Client: The target is the oxygen regulatory protein NreC from Bacteroidota, possibly just one domain of it, and the starting design is a helical minibinder.

Target: MIRVLIADDHNVFVEGIESLISGSEDIEVRERCYTVESVMERLSNAEMDVVLLDISFPQIEAGLGLCEYITQTYPTVKVIALTMHDDASLIKRVVKKGAKGYLLKNTTKVELLQAIRAVYQEKQYFNETITHILLNDEPQSRKSAAGVALKPKLTPRESEVLALIAQGLTTQQMAAQMFVSAKAVEFHRSSLLMKFGVPNTALLIKTAMELHLIA

Starting binder: SRLLRRRVLFILVVAEQMSRVKRVIREMVGDDEELLDEFFDDFDRMVSIFSKENLPSDDSDEEFFSDFFDVLDDFLYDFFDYHGLPEVFEALQ

Predicted complex (target, then binder):
């Protein structure tokens, strides 16, 4: 029995989806959540297999954030995005956040049940149009990897953090000197590691010295 | 629990800030999809600092969100200065 949670702030739509699922022998709607808080509460207290998530819930950026939270916190839970939108940029962002399926809200009973069963079986469900969009666009991460230069371009804050790292300052000392929080320093350090393609601060210093970005 | 409620609020606050910045970029710069994609990627990395094992369990919600907005302000300044758009940062103030 596949256990489904529906997350959408529109009661009528939730009832419609539940009606489409009713009568199936292998799929059961266990939870109906109308707020971000209730989704997170129910997932913390009960095991679910599939979440049908309205990406516009309560707005697109929040839906994306909730999708990421679910996929990172509950890796056995499969997210199927439901949306009124077929925009390529949104589809790519939803996939980056860990969704395993993508459906339009005007989906049929047959397509909905197929998607739920597919993601439950560790497959992905993207129809032909969505698959075409995903295969024909150039990923941003590939551009970034291909564009990594021998001398990375640094922001003013990244340059400042790099210089202070080279002086041997701790995160707390850097934060105090820069008049920013320790978490801001941590972010800039992580950006430096990414831009230099190195796993740690020791290699960051070595590489930056070799590139003449610090003394 | 208090930590769960903080997580809910954080998701909503992040969404509001991302929407606000996206709106200002669109108004002042236009539909620059490369700039927006770069912003989304960097913003997500900044947010991840607050979402992972680095979350302090003993801090008050006020301290947590004050820290987030301080980091956000620093991030926005740095991002838009780097892209030659300091007027966008000023508009977000």
């Amino acid at each position: 029995m596949i256990r489904v949670l529906i997350a959408d702030d529109h009661n009528v739509f939730v009832e419609g989806i539940e009606s489409l699922i009713s009568g199936s022998e292998d799929i059961e709607v266990r939870e109906r959540c109308y707020t971000v808080e209730s989704v997170m509460e129910r997932l913390s207290n009960a095991e679910m297999d599939v979440v049908l998530l309205d990406i516009s819930f309560p707005q697109i950026e929040a839906g994306l954030g909730l999708c990421e939270y679910i996929t990172q916190t509950y890796p056995t839970v499969k997210v199927i995005a439901l949306t009124m939108h077929d925009d390529a940029s949104l589809i790519k962002r939803v996939v980056k956040k860990g969704a395993k399926g993508y459906l339009l809200k005007n989906t049929t009973k047959v397509e909905l049940l197929q998607a739920i069963r597919a993601v439950y079986q560790e497959k992905q469900y993207f129809n032909e149009t969505i698959t075409h969009i995903l295969l024909n666009d150039e990923p941003q991460s590939r551009k970034s990897a291909a564009g990594v230069a021998l001398k990375p371009k640094l922001t003013p804050r990244e340059s400042e953090v790099l210089a202070l790292i080279a002086q041997g300052l701790t995160t707390q000392q850097m934060a105090a000197q820069m008049f920013v929080s320790a978490k801001a320093v941590e972010f800039h350090r992580s950006s430096l590691l990414m831009k230099f393609g190195v796993p740690n601060t020791a290699l960051l210093i070595k590489t930056a010295m070799e590139l003449h970005l610090i003394a | 629990s208090r930590l769960l409620r903080r997580r809910v609020l954080f998701i909503l606050v992040v969404a509001e800030q991302m929407s606000r910045v996206k709106r200002v970029i669109r108004e002042m710069v236009g539909d620059d999809e490369e700039l927006l994609d770069e912003f989304f990627d960097d913003f997500d990395r900044m947010v991840s600092i607050f979402s992972k094992e680095n979350l302090p369990s003993d801090d008050s919600d006020e301290e947590f969100f004050s820290d987030f907005f301080d980091v956000l302000d620093d991030f926005l300044y740095d991002f838009f200065d780097y892209h030659g758009l300091p007027e966008v940062f000023e508009a977000l103030q």

Where does it sit?

Consultant: Across a mostly helical site. Binder helix 1 lies near target M40 and Y69, while helices 2 and 3 meet the region around target R157 and F187. Every structure and outcome here, whether gain, loss or no change, is computed rather than measured.

Client: Take binder mutation N54H. In helix 2, N54 has no steady target contact.

Consultant: The variant ranks about level with its parent, the best design so far. H54 reaches target K183 while binder I49 leaves it, perhaps an even trade.

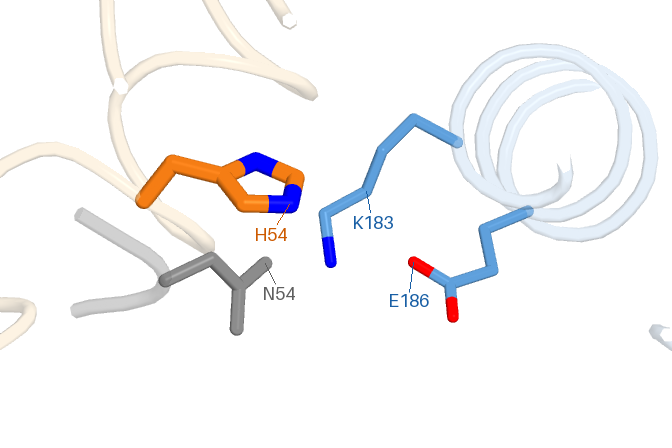
N54H beside target K183 and E186, with the old side chain gray, the new one orange and target residues blue. These views use one predicted model apiece and draw its polar contacts as dashes; the text counts only contacts that most of the models share.

Client: What about V8Q+D78M? V8, in helix 1, touches target E37 and M40. D78, in helix 3, hydrogen-bonds to target T155 and the R157 backbone, and touches H188.

Consultant: A large predicted loss, with no reliable placement of the binder. Methionine cannot replace those hydrogen bonds, and glutamine adds polarity beside target M40, so either could be responsible.

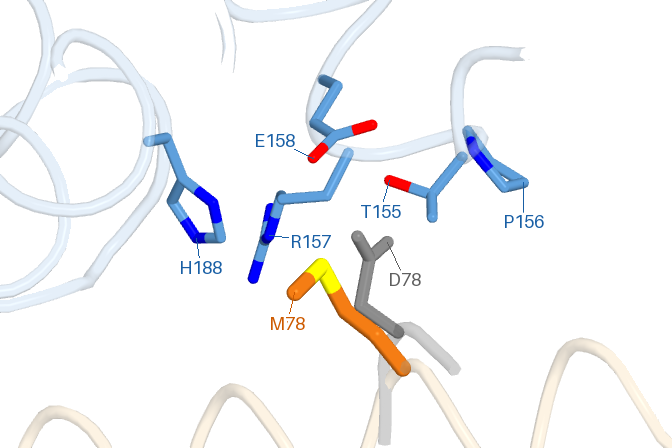
D78M with target T155, R157 and H188.

Client: And M46V? That helix 2 methionine rests against target F187.

Consultant: The ranking hardly moves. Valine still meets the ring, so a smaller hydrophobic side chain seems sufficient.

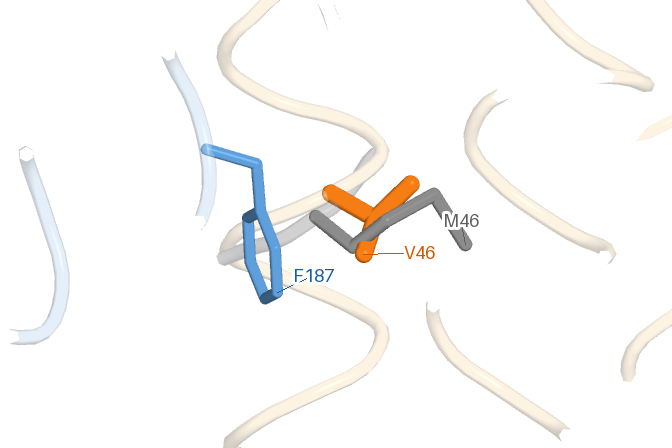
M46V with target F187.

Client: E53N changes a helix 2 residue with no lasting target contact.

Consultant: It ranks better and becomes the parent. N53 hydrogen-bonds to target S190, and binder I49 gains contact with target S190, S191 and M194, though binder R45 loses target F187 and S191. A short, neutral amide probably suits a spot near target E186 better than another negative charge.

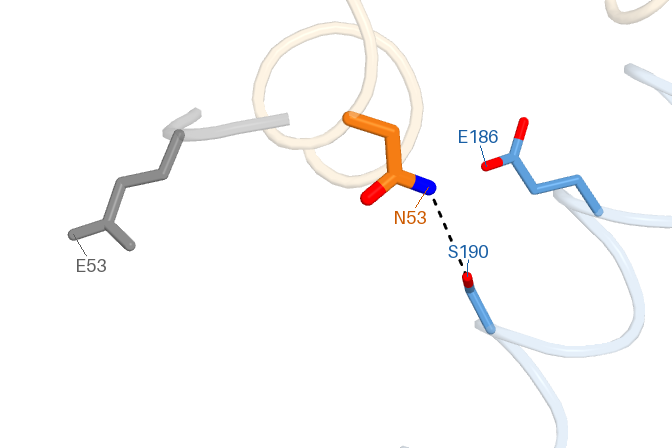
E53N with target E186 and S190, the old binder overlaid on the new pose.

Client: How does D74I fare? In helix 3, D74 forms a salt bridge with target R157, hydrogen-bonds to H188 and touches V180 and A184.

Consultant: The modelled interface deteriorates sharply. Isoleucine only grazes target A184 and H188, and neighboring binder residues lose contacts too. The carboxylate appears to anchor this helix in a way a hydrocarbon cannot.

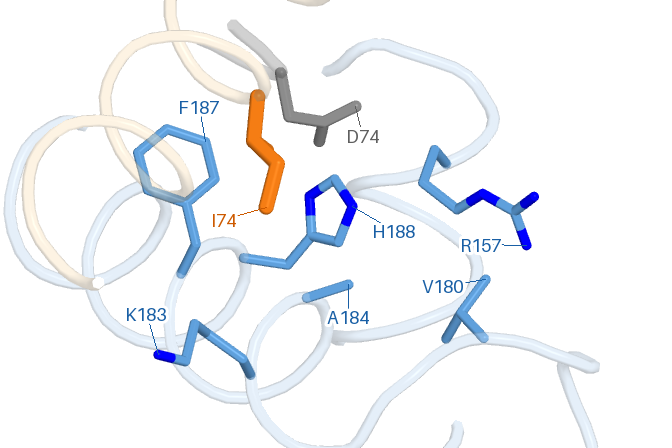
D74I with target R157, A184 and H188.

Client: Consider E34L+D78E. E34, in helix 2, brushes target Q140, and D78 has its hydrogen bonds to target T155 and R157.

Consultant: It ranks far lower. L34 finds no steady partner. E78 keeps both bonds but loses target H188, and binder F75 leaves target F187. The longer acid may displace helix 3, though E34L could also contribute.

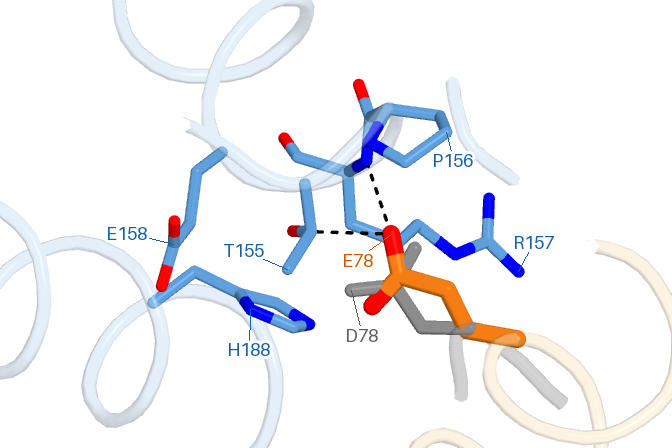
D78E with target T155, R157 and H188.

Client: D70Y replaces a helix 3 aspartate lying against target S181.

Consultant: That is predicted to destabilize the complex greatly. Tyrosine still touches target S181, while the distant binder I11 loses target Y69. These contacts do not explain so large a drop.

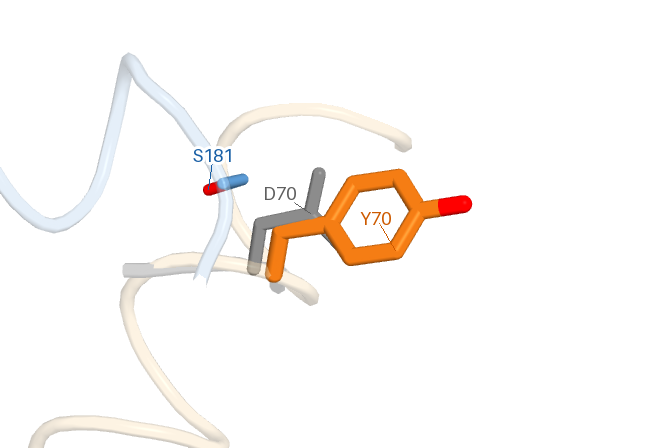
D70Y with target S181.

Client: What happens with F40D? In helix 2, F40 leans on target R93.

Consultant: There is no clear predicted change. D40 makes a salt bridge with target R93 but also sits near E61, so attraction and repulsion may cancel.

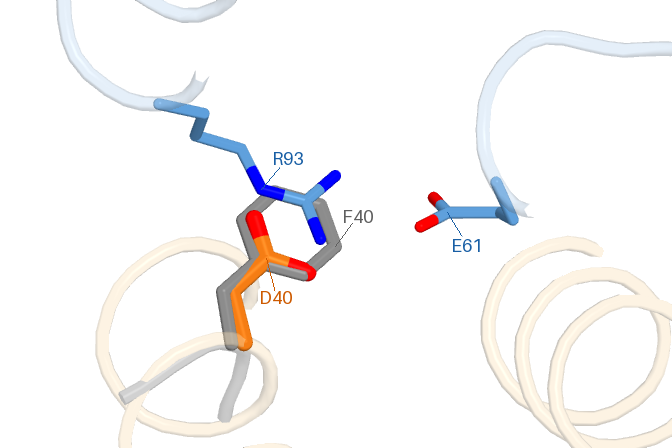
F40D with target E61 and R93.

Client: And M18N+D74L? M18, in helix 1, touches target E61, and D74 pairs with target R157 and H188.

Consultant: The variant ranks far worse, and its binding pose is uncertain. Losing the carboxylate is a plausible cause, given D74I, but the effect of M18N cannot be separated.

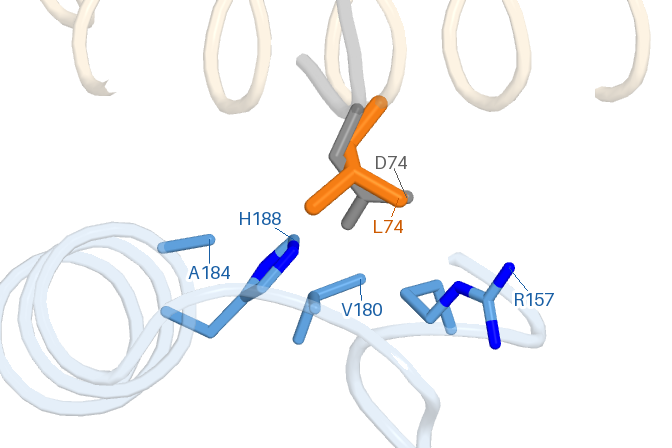
D74L with target R157, V180 and H188.

Client: Y77D alters a helix 3 tyrosine that lies along target R157.

Consultant: A predicted loss, despite a new salt bridge to that arginine. The ring's broad surface may be worth more than another acid beside binder D74 and D78.

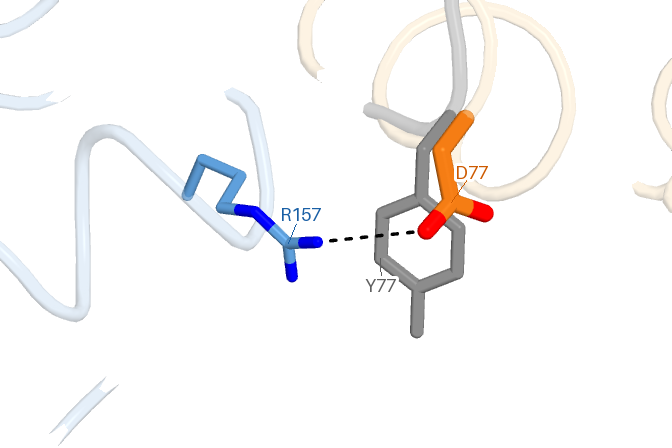
Y77D with target R157.

Client: What of R7F+D74I? R7, in helix 1, contacts target Y69, and D74 again starts with target R157 and H188.

Consultant: It ranks much lower, without a dependable pose. D74I already gives a large predicted loss alone, so this says little about R7F.

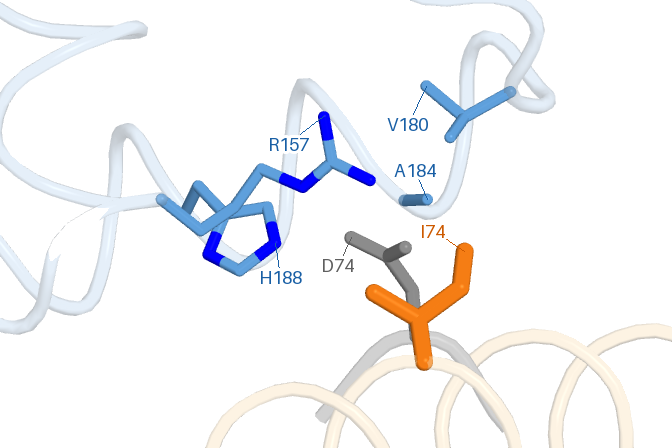
D74I with target R157, A184 and H188.

Client: D42S+R45Q changes helix 2. D42 has no steady target partner, and R45 touches target M194.

Consultant: The modelled interface improves, and both mutations join E53N in the parent. Q45 keeps target M194, and S42 remains unengaged, so the contacts offer no explanation. Removing a positive charge near target K195 might help, but neither mutation can be credited alone.

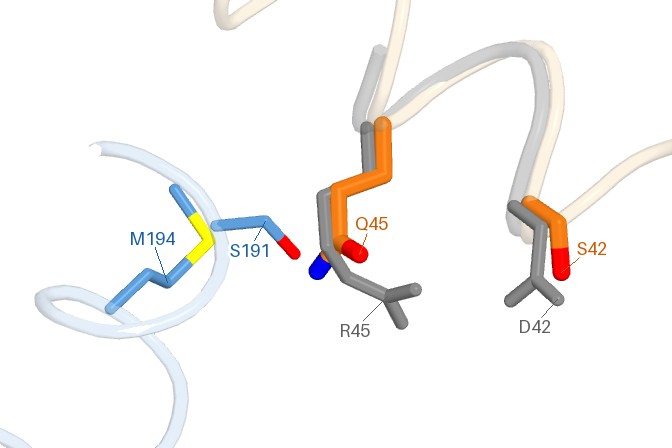
R45Q and D42S with target S191 and M194.

Client: How about V8A+S48R? V8 meets target E37 and M40, while S48, in helix 2, makes no consistent contact.

Consultant: It ranks worse. A8 keeps both partners, and R48 forms a salt bridge with target E68 but approaches K97. Binder I11 loses target Y69, and binder D41 its bridge to target K96. Either thinner packing or the added charge could be the cause.

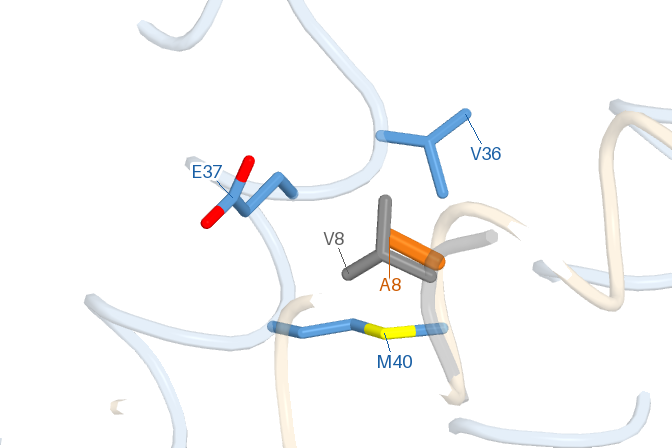
V8A with target V36, E37 and M40.

Client: Take L12I+D74N. L12, in helix 1, skims target V36, P58 and A62, and D74 has its salt bridge to target R157.

Consultant: The predicted loss is large. I12 has no steady contact. N74 keeps the hydrogen bond to target H188 but not the bridge, suggesting that the charge matters, although L12I may share the blame.

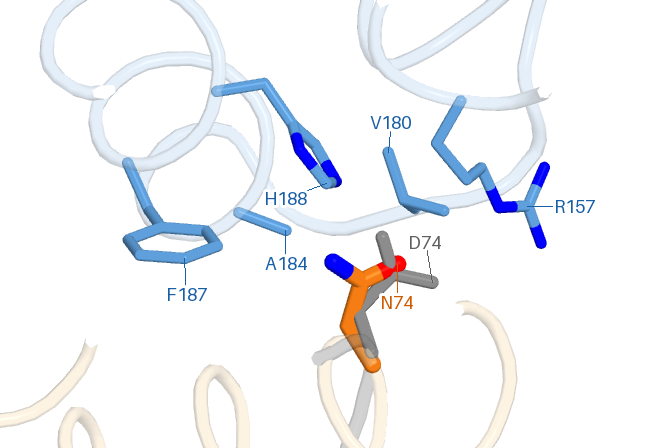
D74N with target R157, A184 and H188.

Client: And L4I+S48R? L4, in helix 1, touches target M40 and E41, and S48 has no steady partner.

Consultant: It ranks much like the parent. I4 keeps only target E41, and R48 again sits between target E68 and K97. New contacts from binder V8 and I11 may offset the lost packing.

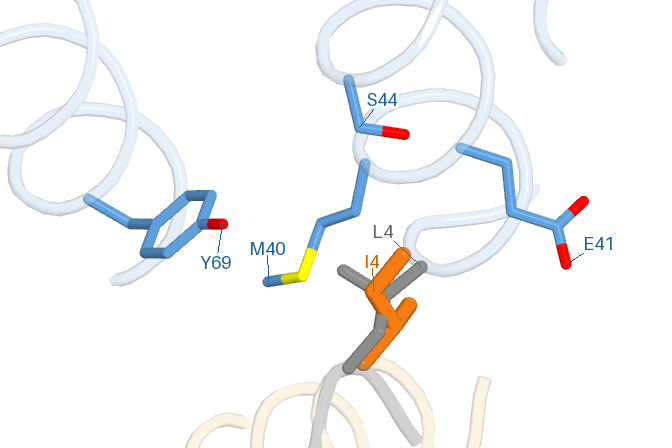
L4I with target M40, E41 and Y69.

Client: What does S48R do alone, starting from that unengaged serine?

Consultant: The ranking is essentially unchanged, so the parent stays. Attraction to target E68 probably balances repulsion from K97. That points to V8A, alone or in combination, as the source of the earlier loss.

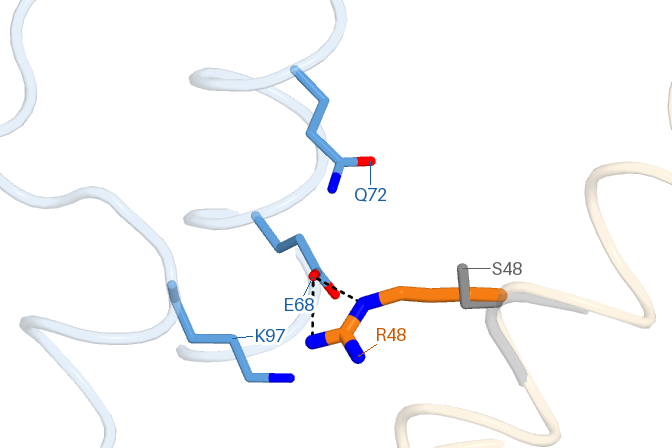
S48R with target E68, Q72 and K97.

Client: Which design is best overall?

Consultant: The one carrying D42S+R45Q+E53N. It ranks far higher than the start, with a confidently modelled interface.

Final binder: SRLLRRRVLFILVVAEQMSRVKRVIREMVGDDEELLDEFFDSFDQMVSIFSKNNLPSDDSDEEFFSDFFDVLDDFLYDFFDYHGLPEVFEALQ

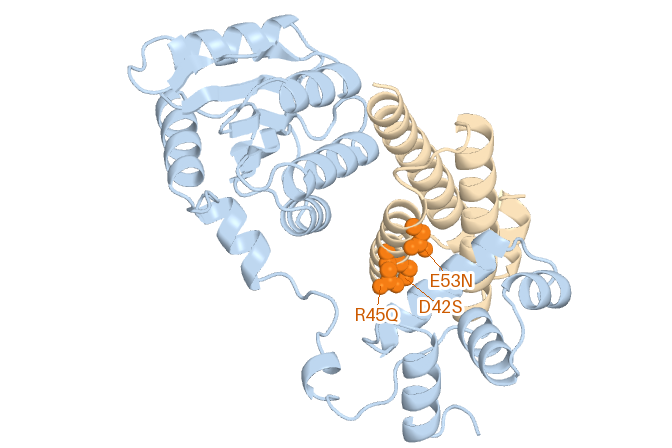
The final complex, with the target pale blue, the binder pale orange and side chains that differ from the start as orange spheres.

Client: So what does this target want from a binder?

Consultant: The predictions favor aspartate at binder position 74, facing target R157 and H188, most clearly. They also favor keeping D78 against target T155 and the R157 backbone, though its replacements come only in paired mutations. Binder D70 and Y77 fare better than the alternatives tried.

In helix 2, they favor a neutral amide at 53 for target S190, and S42 together with Q45. Hydrophobic residues at binder 46, 49 and 75 cover target F187, with methionine or valine serving at 46. In helix 1, binder L4, V8 and I11 cover target M40, and valine appears preferable to alanine at 8.

Avoid removing the charge at 74 or putting tyrosine at 70, and be wary of lengthening 78. Nor is an extra salt bridge enough: those from binder 40 and 48, each beside a like charge, bring no predicted gain, and the one from 77 comes with a predicted loss.